# Tuning a minibinder against secondary thiamine-phosphate synthase

The target is the secondary thiamine-phosphate synthase enzyme from Stramenopiles.

Target sequence: MSGLRTGASAWFQKEITLKAPSRGFHLVTDEVYKQIPEIRHFSVGTATLFVKHTSASLSLNENCDPDVRIDMEGAMNRIVPESWNREFFRHTMEGDDDMPAHIKSTLIGASITVPVSNGKFNLGTWQGIYLCEHRDVGGWGNGHNRKIVVTINGLATT

Starting binder sequence: SSEEEKEKEKLKKKILKIFREHVGKGMGKAERRYNYKKAKRLTNKLNAKDLRGFLKNWKFKYDA

Predicted starting complex, target first:
Amino acid sequence: MSGLRTGASAWFQKEITLKAPSRGFHLVTDEVYKQIPEIRHFSVGTATLFVKHTSASLSLNENCDPDVRIDMEGAMNRIVPESWNREFFRHTMEGDDDMPAHIKSTLIGASITVPVSNGKFNLGTWQGIYLCEHRDVGGWGNGHNRKIVVTINGLATT
Amino acid sequence: SSEEEKEKEKLKKKILKIFREHVGKGMGKAERRYNYKKAKRLTNKLNAKDLRGFLKNWKFKYDA
């Protein structure tokens, strides 16, 4: 198929909620699709996903082996150890996981850009969308709900 | 259990079928072989829950 397409331009934006049941890296590609069926209307475009929180992140990474996500969490905790709360952190009143979560949020980033082709994210063979939850579960044992703004701009299908 | 192992074998067959028939459009021979070998290794590693998720994702991605 030719790379050049012409047609009606469209903009779509929706705030969705993703739940992270625990601290860690979660593969959420399917849940994102479930909440934005409107992506089906785009023949070619760009999607931006943006997390409206300072203690969670979004990333694109391996979509199959759960050990990748387990090792990612373990590595991030070694890169930003909670022990720094007792060494030099000044923001310490919200639990040992809080200031590390802010740092991890900045290190990984709050947004991703994903190409859209033929009504789907044009992801690589082994690529998926991660919600990266940096905070421990709360005192109620519940996970965290994270608000994500999805913006898609591109050519609409007719 | 024996039931889980039967389910895993069915899931593995379906996943590998997708990789034979759908994954590789626009890919060279070496890349297709790499992807198939990776799929085979992962389907032997994963439990049934993860295989169900894998199959769901790939059927959707490739309209299979």

Every structure and binding outcome here is computed rather than measured.

## Contacts from target Lys120 to Trp126

The first variant carries Lys61Gly in the binder's third helix and ranks lower than the starting design. Lys61 hydrogen-bonds through its backbone to target Lys120 and also bonds to the backbone of target Leu123. With glycine, the binder cannot be placed reliably, perhaps because so flexible a residue loosens the helix. The starting design remains the parent sequence, the best so far and the base for further swaps.

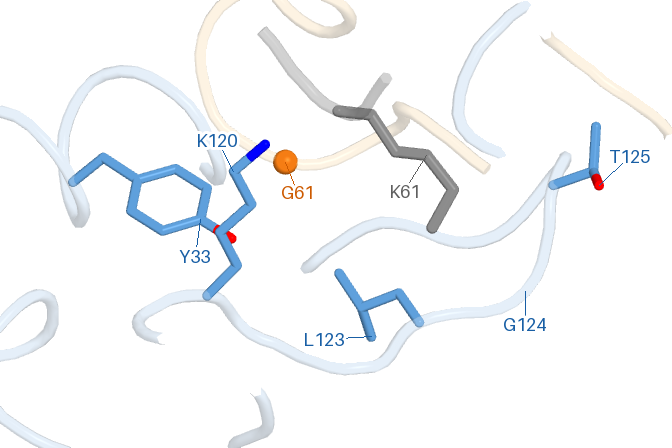
Lys61Gly, with the old residue in gray, the new in orange, and target Tyr33, Lys120, Leu123, Gly124 and Thr125 in blue. In every panel, a dashed line is a polar contact in that particular model; the discussion ignores those that don't recur across predictions.

With Asn35Met, in the second helix, computed binding goes down. Asn35 hydrogen-bonds to target Trp126, and methionine is a poor substitute for its polar amide. Losing that bond is a plausible cause, though the modelled complex is too uncertain to confirm it.

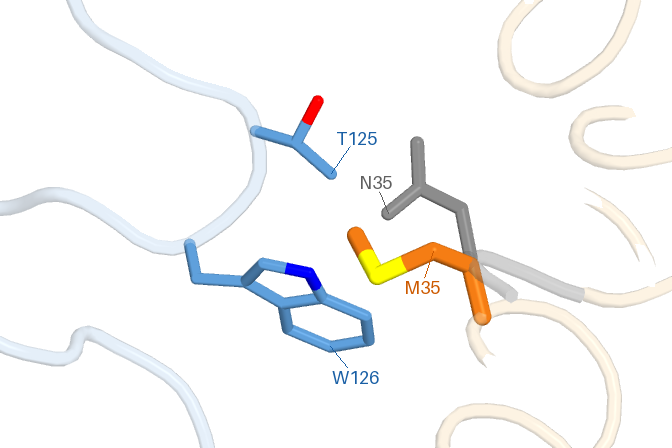
Asn35Met beside target Thr125 and Trp126.

Combining Val23Leu, Asn35Asp, Lys45Gln and Phe54Tyr gives a variant that scores far below the parent sequence. Val23, in a loop, only grazes target Thr125, but the others have clear roles. Besides the Asn35 bond, Lys45 in the second helix forms salt bridges with target Asp65 and Asp67, and Phe54 in the third rests against target Cys64 and Trp126. No dependable binding mode emerges, and no single swap can be blamed.

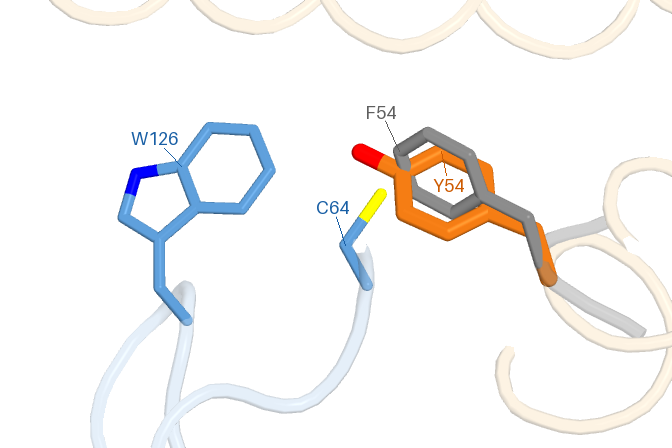
Phe54Tyr, overlaid on the parent sequence's pose, with target Cys64 and Trp126.

## The target's Cys64 to Pro66 stretch and Asp30

Leu46Val, in the loop between the second and third helices, outperforms the parent sequence in silico. Leucine touches only target Pro66, whereas valine lies against Cys64, Asp65 and Pro66. Binder Phe54 also reaches target Asn63, and binder Trp58 hydrogen-bonds to the backbone of target Thr125, although binder Lys38 loses its salt bridge to target Glu62. The shorter side chain seems to let the surfaces settle closer. Val46 is carried forward.

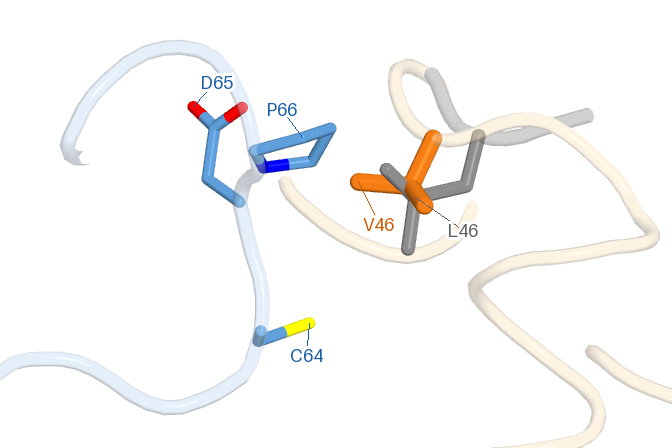
Leu46Val with target Cys64, Asp65 and Pro66.

Computed binding goes up with Lys56Arg, in the third helix. The lysine has no lasting partner here, while arginine forms a salt bridge with target Asp30. Its longer reach and broad charged tip probably make that pairing easier. The swap joins the parent sequence.

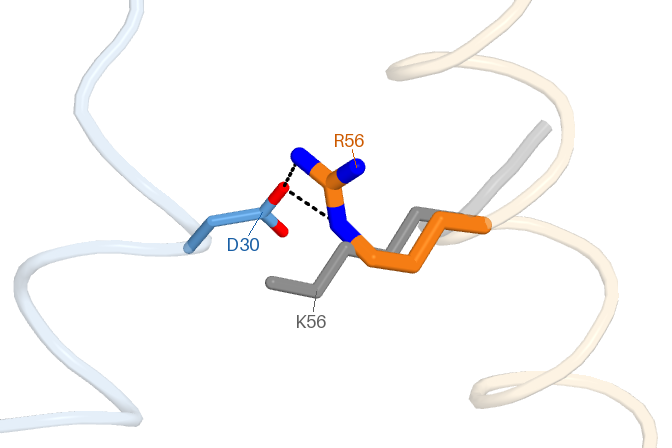
Lys56Arg with target Asp30.

Two loop swaps, Asn47Pro and Ala64Val, together rank higher. Neither original residue holds a contact. The proline just brushes target Pro66, and the valine, at the binder's end, stays unengaged. Elsewhere, binder Asp50 gains a salt bridge to target Arg69, while binder Tyr62 loses a hydrogen bond to target Thr125. Proline may stiffen the loop and position Asp50, but the two effects cannot be separated. Both swaps are kept.

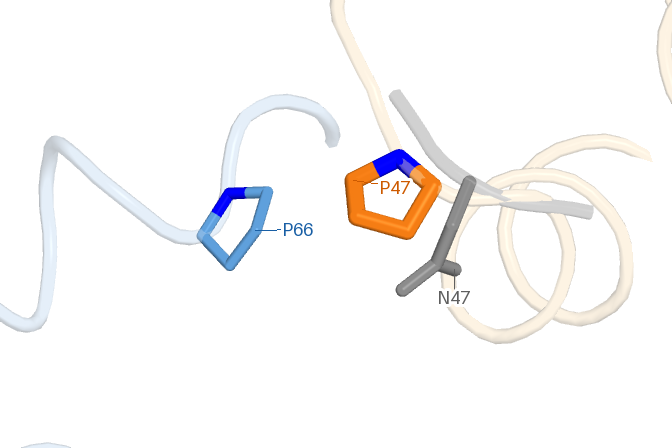
Asn47Pro next to target Pro66.

## The binder's helices, in and around the contact surface

Ala30Glu, in the second helix, sends computed binding sharply down. Ala30 has no steady hold on the target, yet the glutamate variant finds no convincing placement. The contacts do not explain this result.

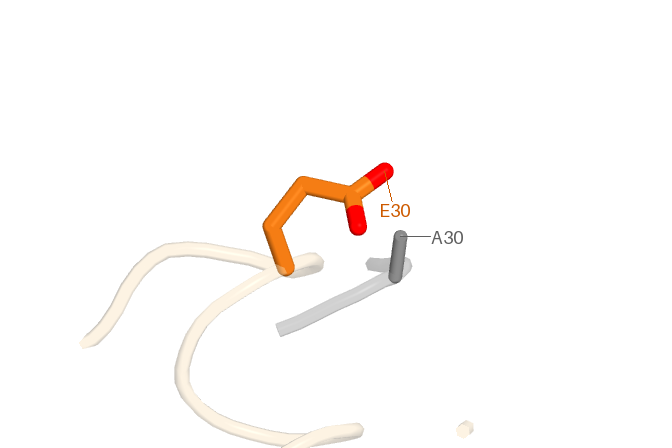
Ala30Glu, with no target residue near enough to draw.

A variant with Leu42His, Asp50Glu, Phe60Ile and Asp63Thr ranks far lower. In the parent sequence, Leu42 of the second helix nestles against target Cys64, Asp65 and Trp126, and Asp50 of the third meets target Pro66 and Arg69. Toward the binder's end, Phe60 lies against target Tyr33 and Lys120, and Asp63 pairs with that lysine's charge. The swaps alter several contact patches at once and leave the pose unresolved, so their separate costs are unknown.

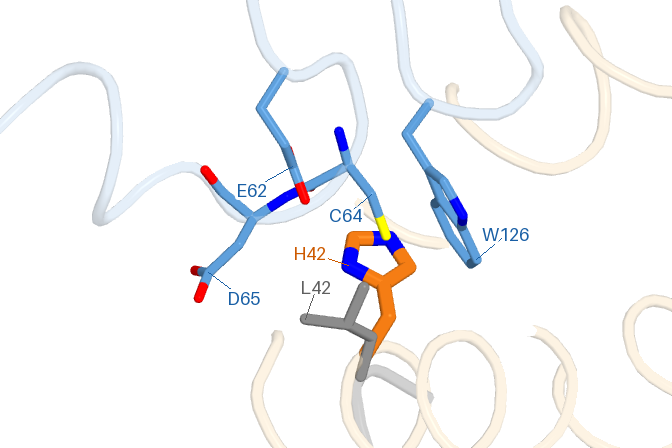
Leu42His, overlaid on the parent sequence's pose, with target Glu62, Cys64, Asp65 and Trp126.

Glu9Lys, in the first helix, leaves computed binding about level. Neither side chain engages the target, which probably explains why the charge reversal is tolerated. Binder Pro47 sits more firmly against target Pro66, but the parent sequence stays unchanged.

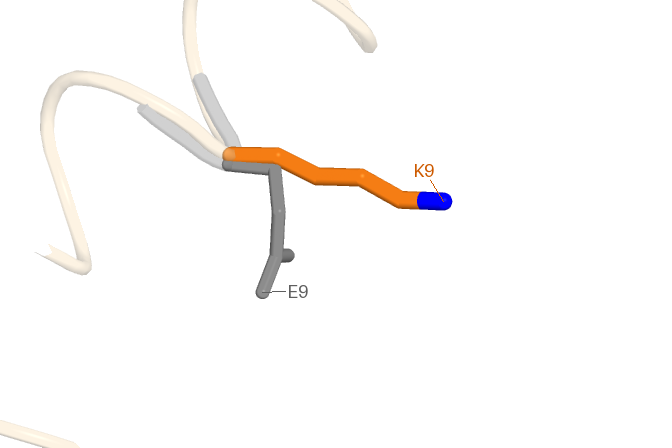
Glu9Lys, with no target residue close enough to show.

On its own, Leu42Lys underperforms badly in silico. Leucine supplies a nonpolar surface to target Cys64, Asp65 and Trp126, and with lysine the prediction settles on no clear complex. Although acidic target residues lie nearby, burying a charge here likely costs more than they can repay.

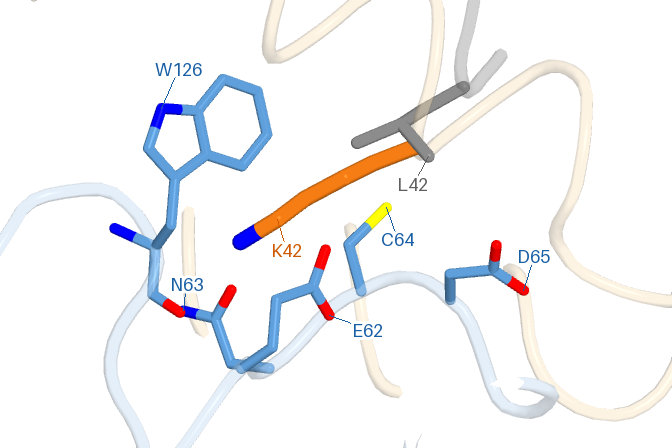
Leu42Lys, overlaid on the parent sequence's pose, with target Glu62, Asn63, Cys64, Asp65 and Trp126.

## The target's acidic residues and Trp126

Together, Lys38Tyr, Lys45His, Arg56Glu and Asp63Glu score far below the parent sequence. Binder Tyr38 preserves the lysine's contact with target Trp126, and binder Glu63 keeps the salt bridge to target Lys120. However, His45 offers only hydrogen bonds to target Asp65 and Asp67, and Glu56 loses target Asp30. Binder Asn57 picks up a hydrogen bond to Asp30, while binder Phe60 loses its backbone bond to Lys120. Removing positive charge opposite acidic residues is a likely cause, though no swap is isolated.

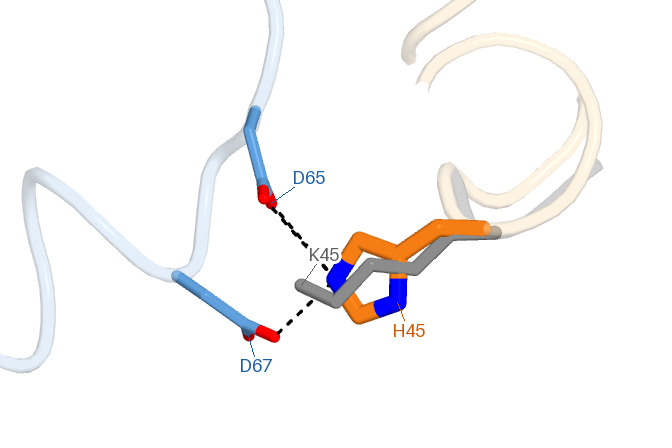
Lys45His with target Asp65 and Asp67.

Lys38Arg and Ala39Thr, neighbours in the second helix, rank lower as a pair. Arginine still leans on target Trp126, but threonine makes less contact with that ring than alanine does. Binder Asn35 loses its bond to Trp126 and binder Leu42 slips off target Asp65, although binder Tyr62 regains its bond to target Thr125. The bulkier pair may nudge the helix out of position.

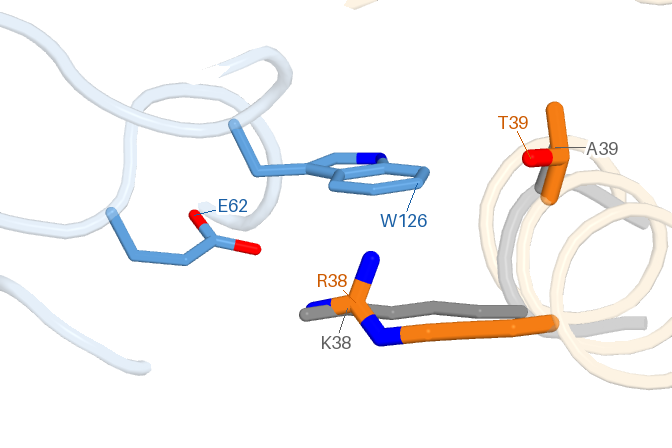
Lys38Arg and Ala39Thr with target Glu62 and Trp126.

Val46Leu restores the original loop residue, and computed binding drops steeply. Leucine again touches only target Pro66, giving up Cys64 and Asp65. Binder Lys45 no longer rests against target Asp65, binder Asp50 loses target Arg69, and binder Phe54 loses target Asn63. The bridge from binder Lys38 to target Glu62 returns. In both directions, this swap suggests that a close fit at the loop matters more than that bridge.

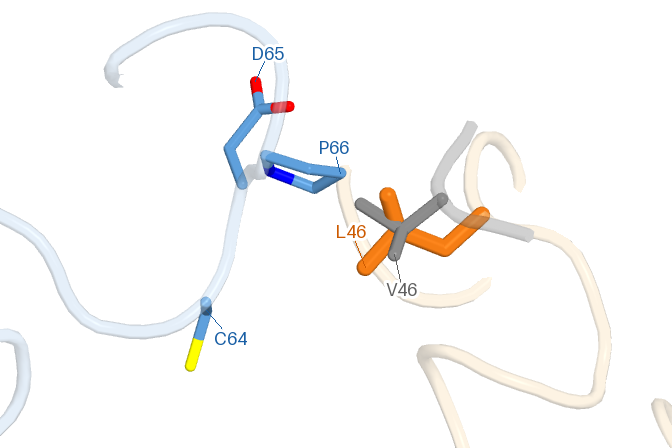
Val46Leu with target Cys64, Asp65 and Pro66.

The combination of Val23Ile, Lys38Leu, Ala39Ser and Phe54Asp strongly underperforms in silico. Binder Val23 only skims target Thr125, but binder Lys38, Ala39 and Phe54 all touch target Trp126, with Phe54 also covering target Asn63 and Cys64. The variant has no trustworthy pose. Replacing an aromatic ring with a charge looks especially costly, but the other swaps may contribute.

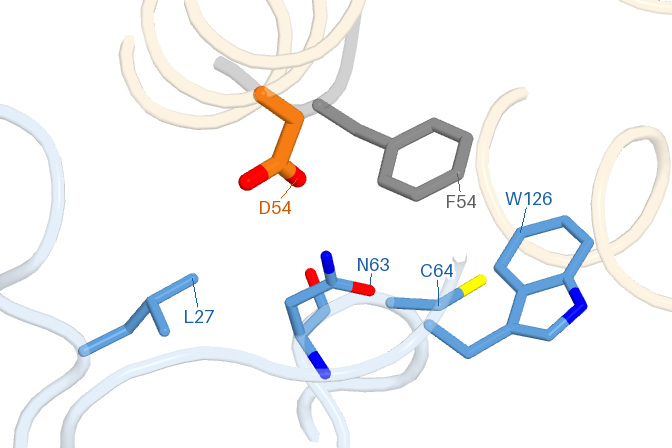
Phe54Asp among target Leu27, Asn63, Cys64 and Trp126.

Lys45Phe with Asp50Asn ranks much lower. Each swap removes a charge used in salt bridges: Lys45 pairs with target Asp65 and Asp67, and Asp50 with target Arg69. The binder's placement becomes uncertain, consistent with a need for complementary charges along this stretch.

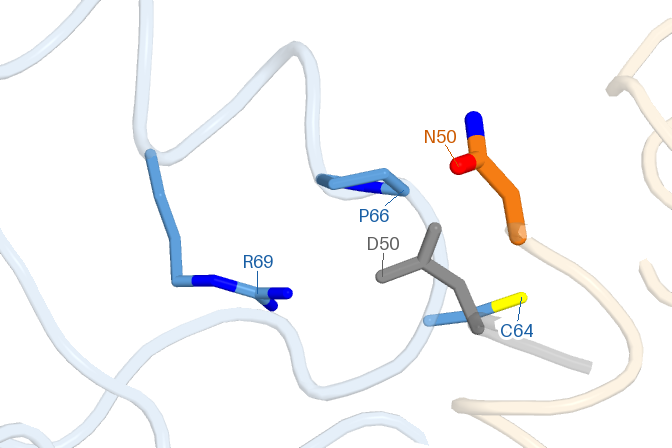
Asp50Asn with target Cys64, Pro66 and Arg69.

A variant bearing Glu9Lys, Lys40Val, Arg56Lys and Trp58Leu scores above the parent sequence. Binder positions 9 and 40, in the first and second helices, make no steady contact before or after. Lys56 now lies against target Asp30 and keeps the salt bridge despite the nearby positive charge of target Lys34, so arginine is not essential.

In the third helix, Leu58 only grazes target Thr125, giving up tryptophan's hydrogen bond and its packing against Thr125 and Trp126. Meanwhile, Phe19 of the binder's first helix gains contact with both residues, and binder Pro47 settles against target Pro66. The smaller leucine may make room for Phe19, though the gain cannot be assigned to one swap. All four are kept.

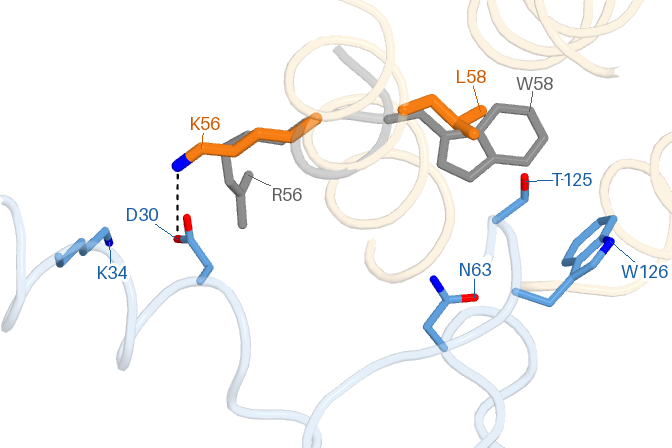
Arg56Lys and Trp58Leu with target Asp30, Lys34, Asn63, Thr125 and Trp126.

## The whole interface

This last variant is the best overall, ranking far higher than the starting design, with a confidently predicted interface. Its net changes are Glu9Lys, Lys40Val, Leu46Val, Asn47Pro, Trp58Leu and Ala64Val.

Final binder sequence: SSEEEKEKKKLKKKILKIFREHVGKGMGKAERRYNYKKAVRLTNKVPAKDLRGFLKNLKFKYDV

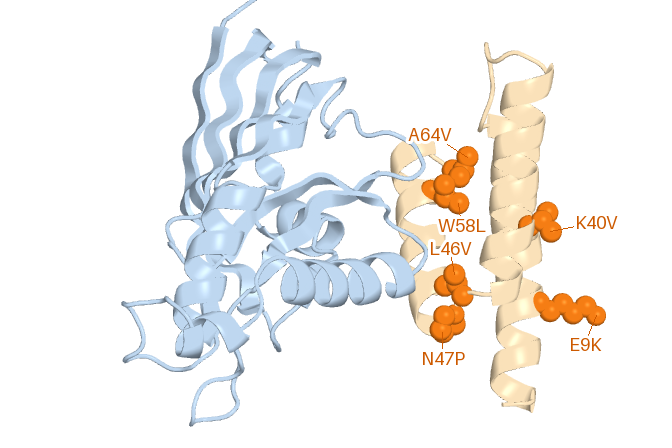
The final complex, with the target in pale blue, the binder in pale orange, and side chains that differ from the start as orange spheres.

The predictions favor a snug, largely nonpolar centre over target Trp126 and Cys64 to Pro66. On the binder, that means aromatic Phe19 and Phe54, aliphatic Leu42, small Ala39 and, most clearly, compact valine rather than leucine at 46, followed by Pro47. Asn35 adds a polar bond to the target's tryptophan.

Around that centre, they favor matching charges: binder Lys45 for target Asp65 and Asp67, binder Asp50 for target Arg69, lysine or arginine at binder position 56 for target Asp30, and an acid at binder position 63 for target Lys120. Binder Phe60 packs against target Tyr33 and Lys120, while binder Lys61 bonds to target Leu123.

They disfavor lysine at binder position 42, methionine at 35, glycine at 61 and glutamate at 30. With less certainty, because the swaps come in groups, they also argue against a charge at 54, added bulk at 38 and 39, and removing the charges that face the target's acidic residues.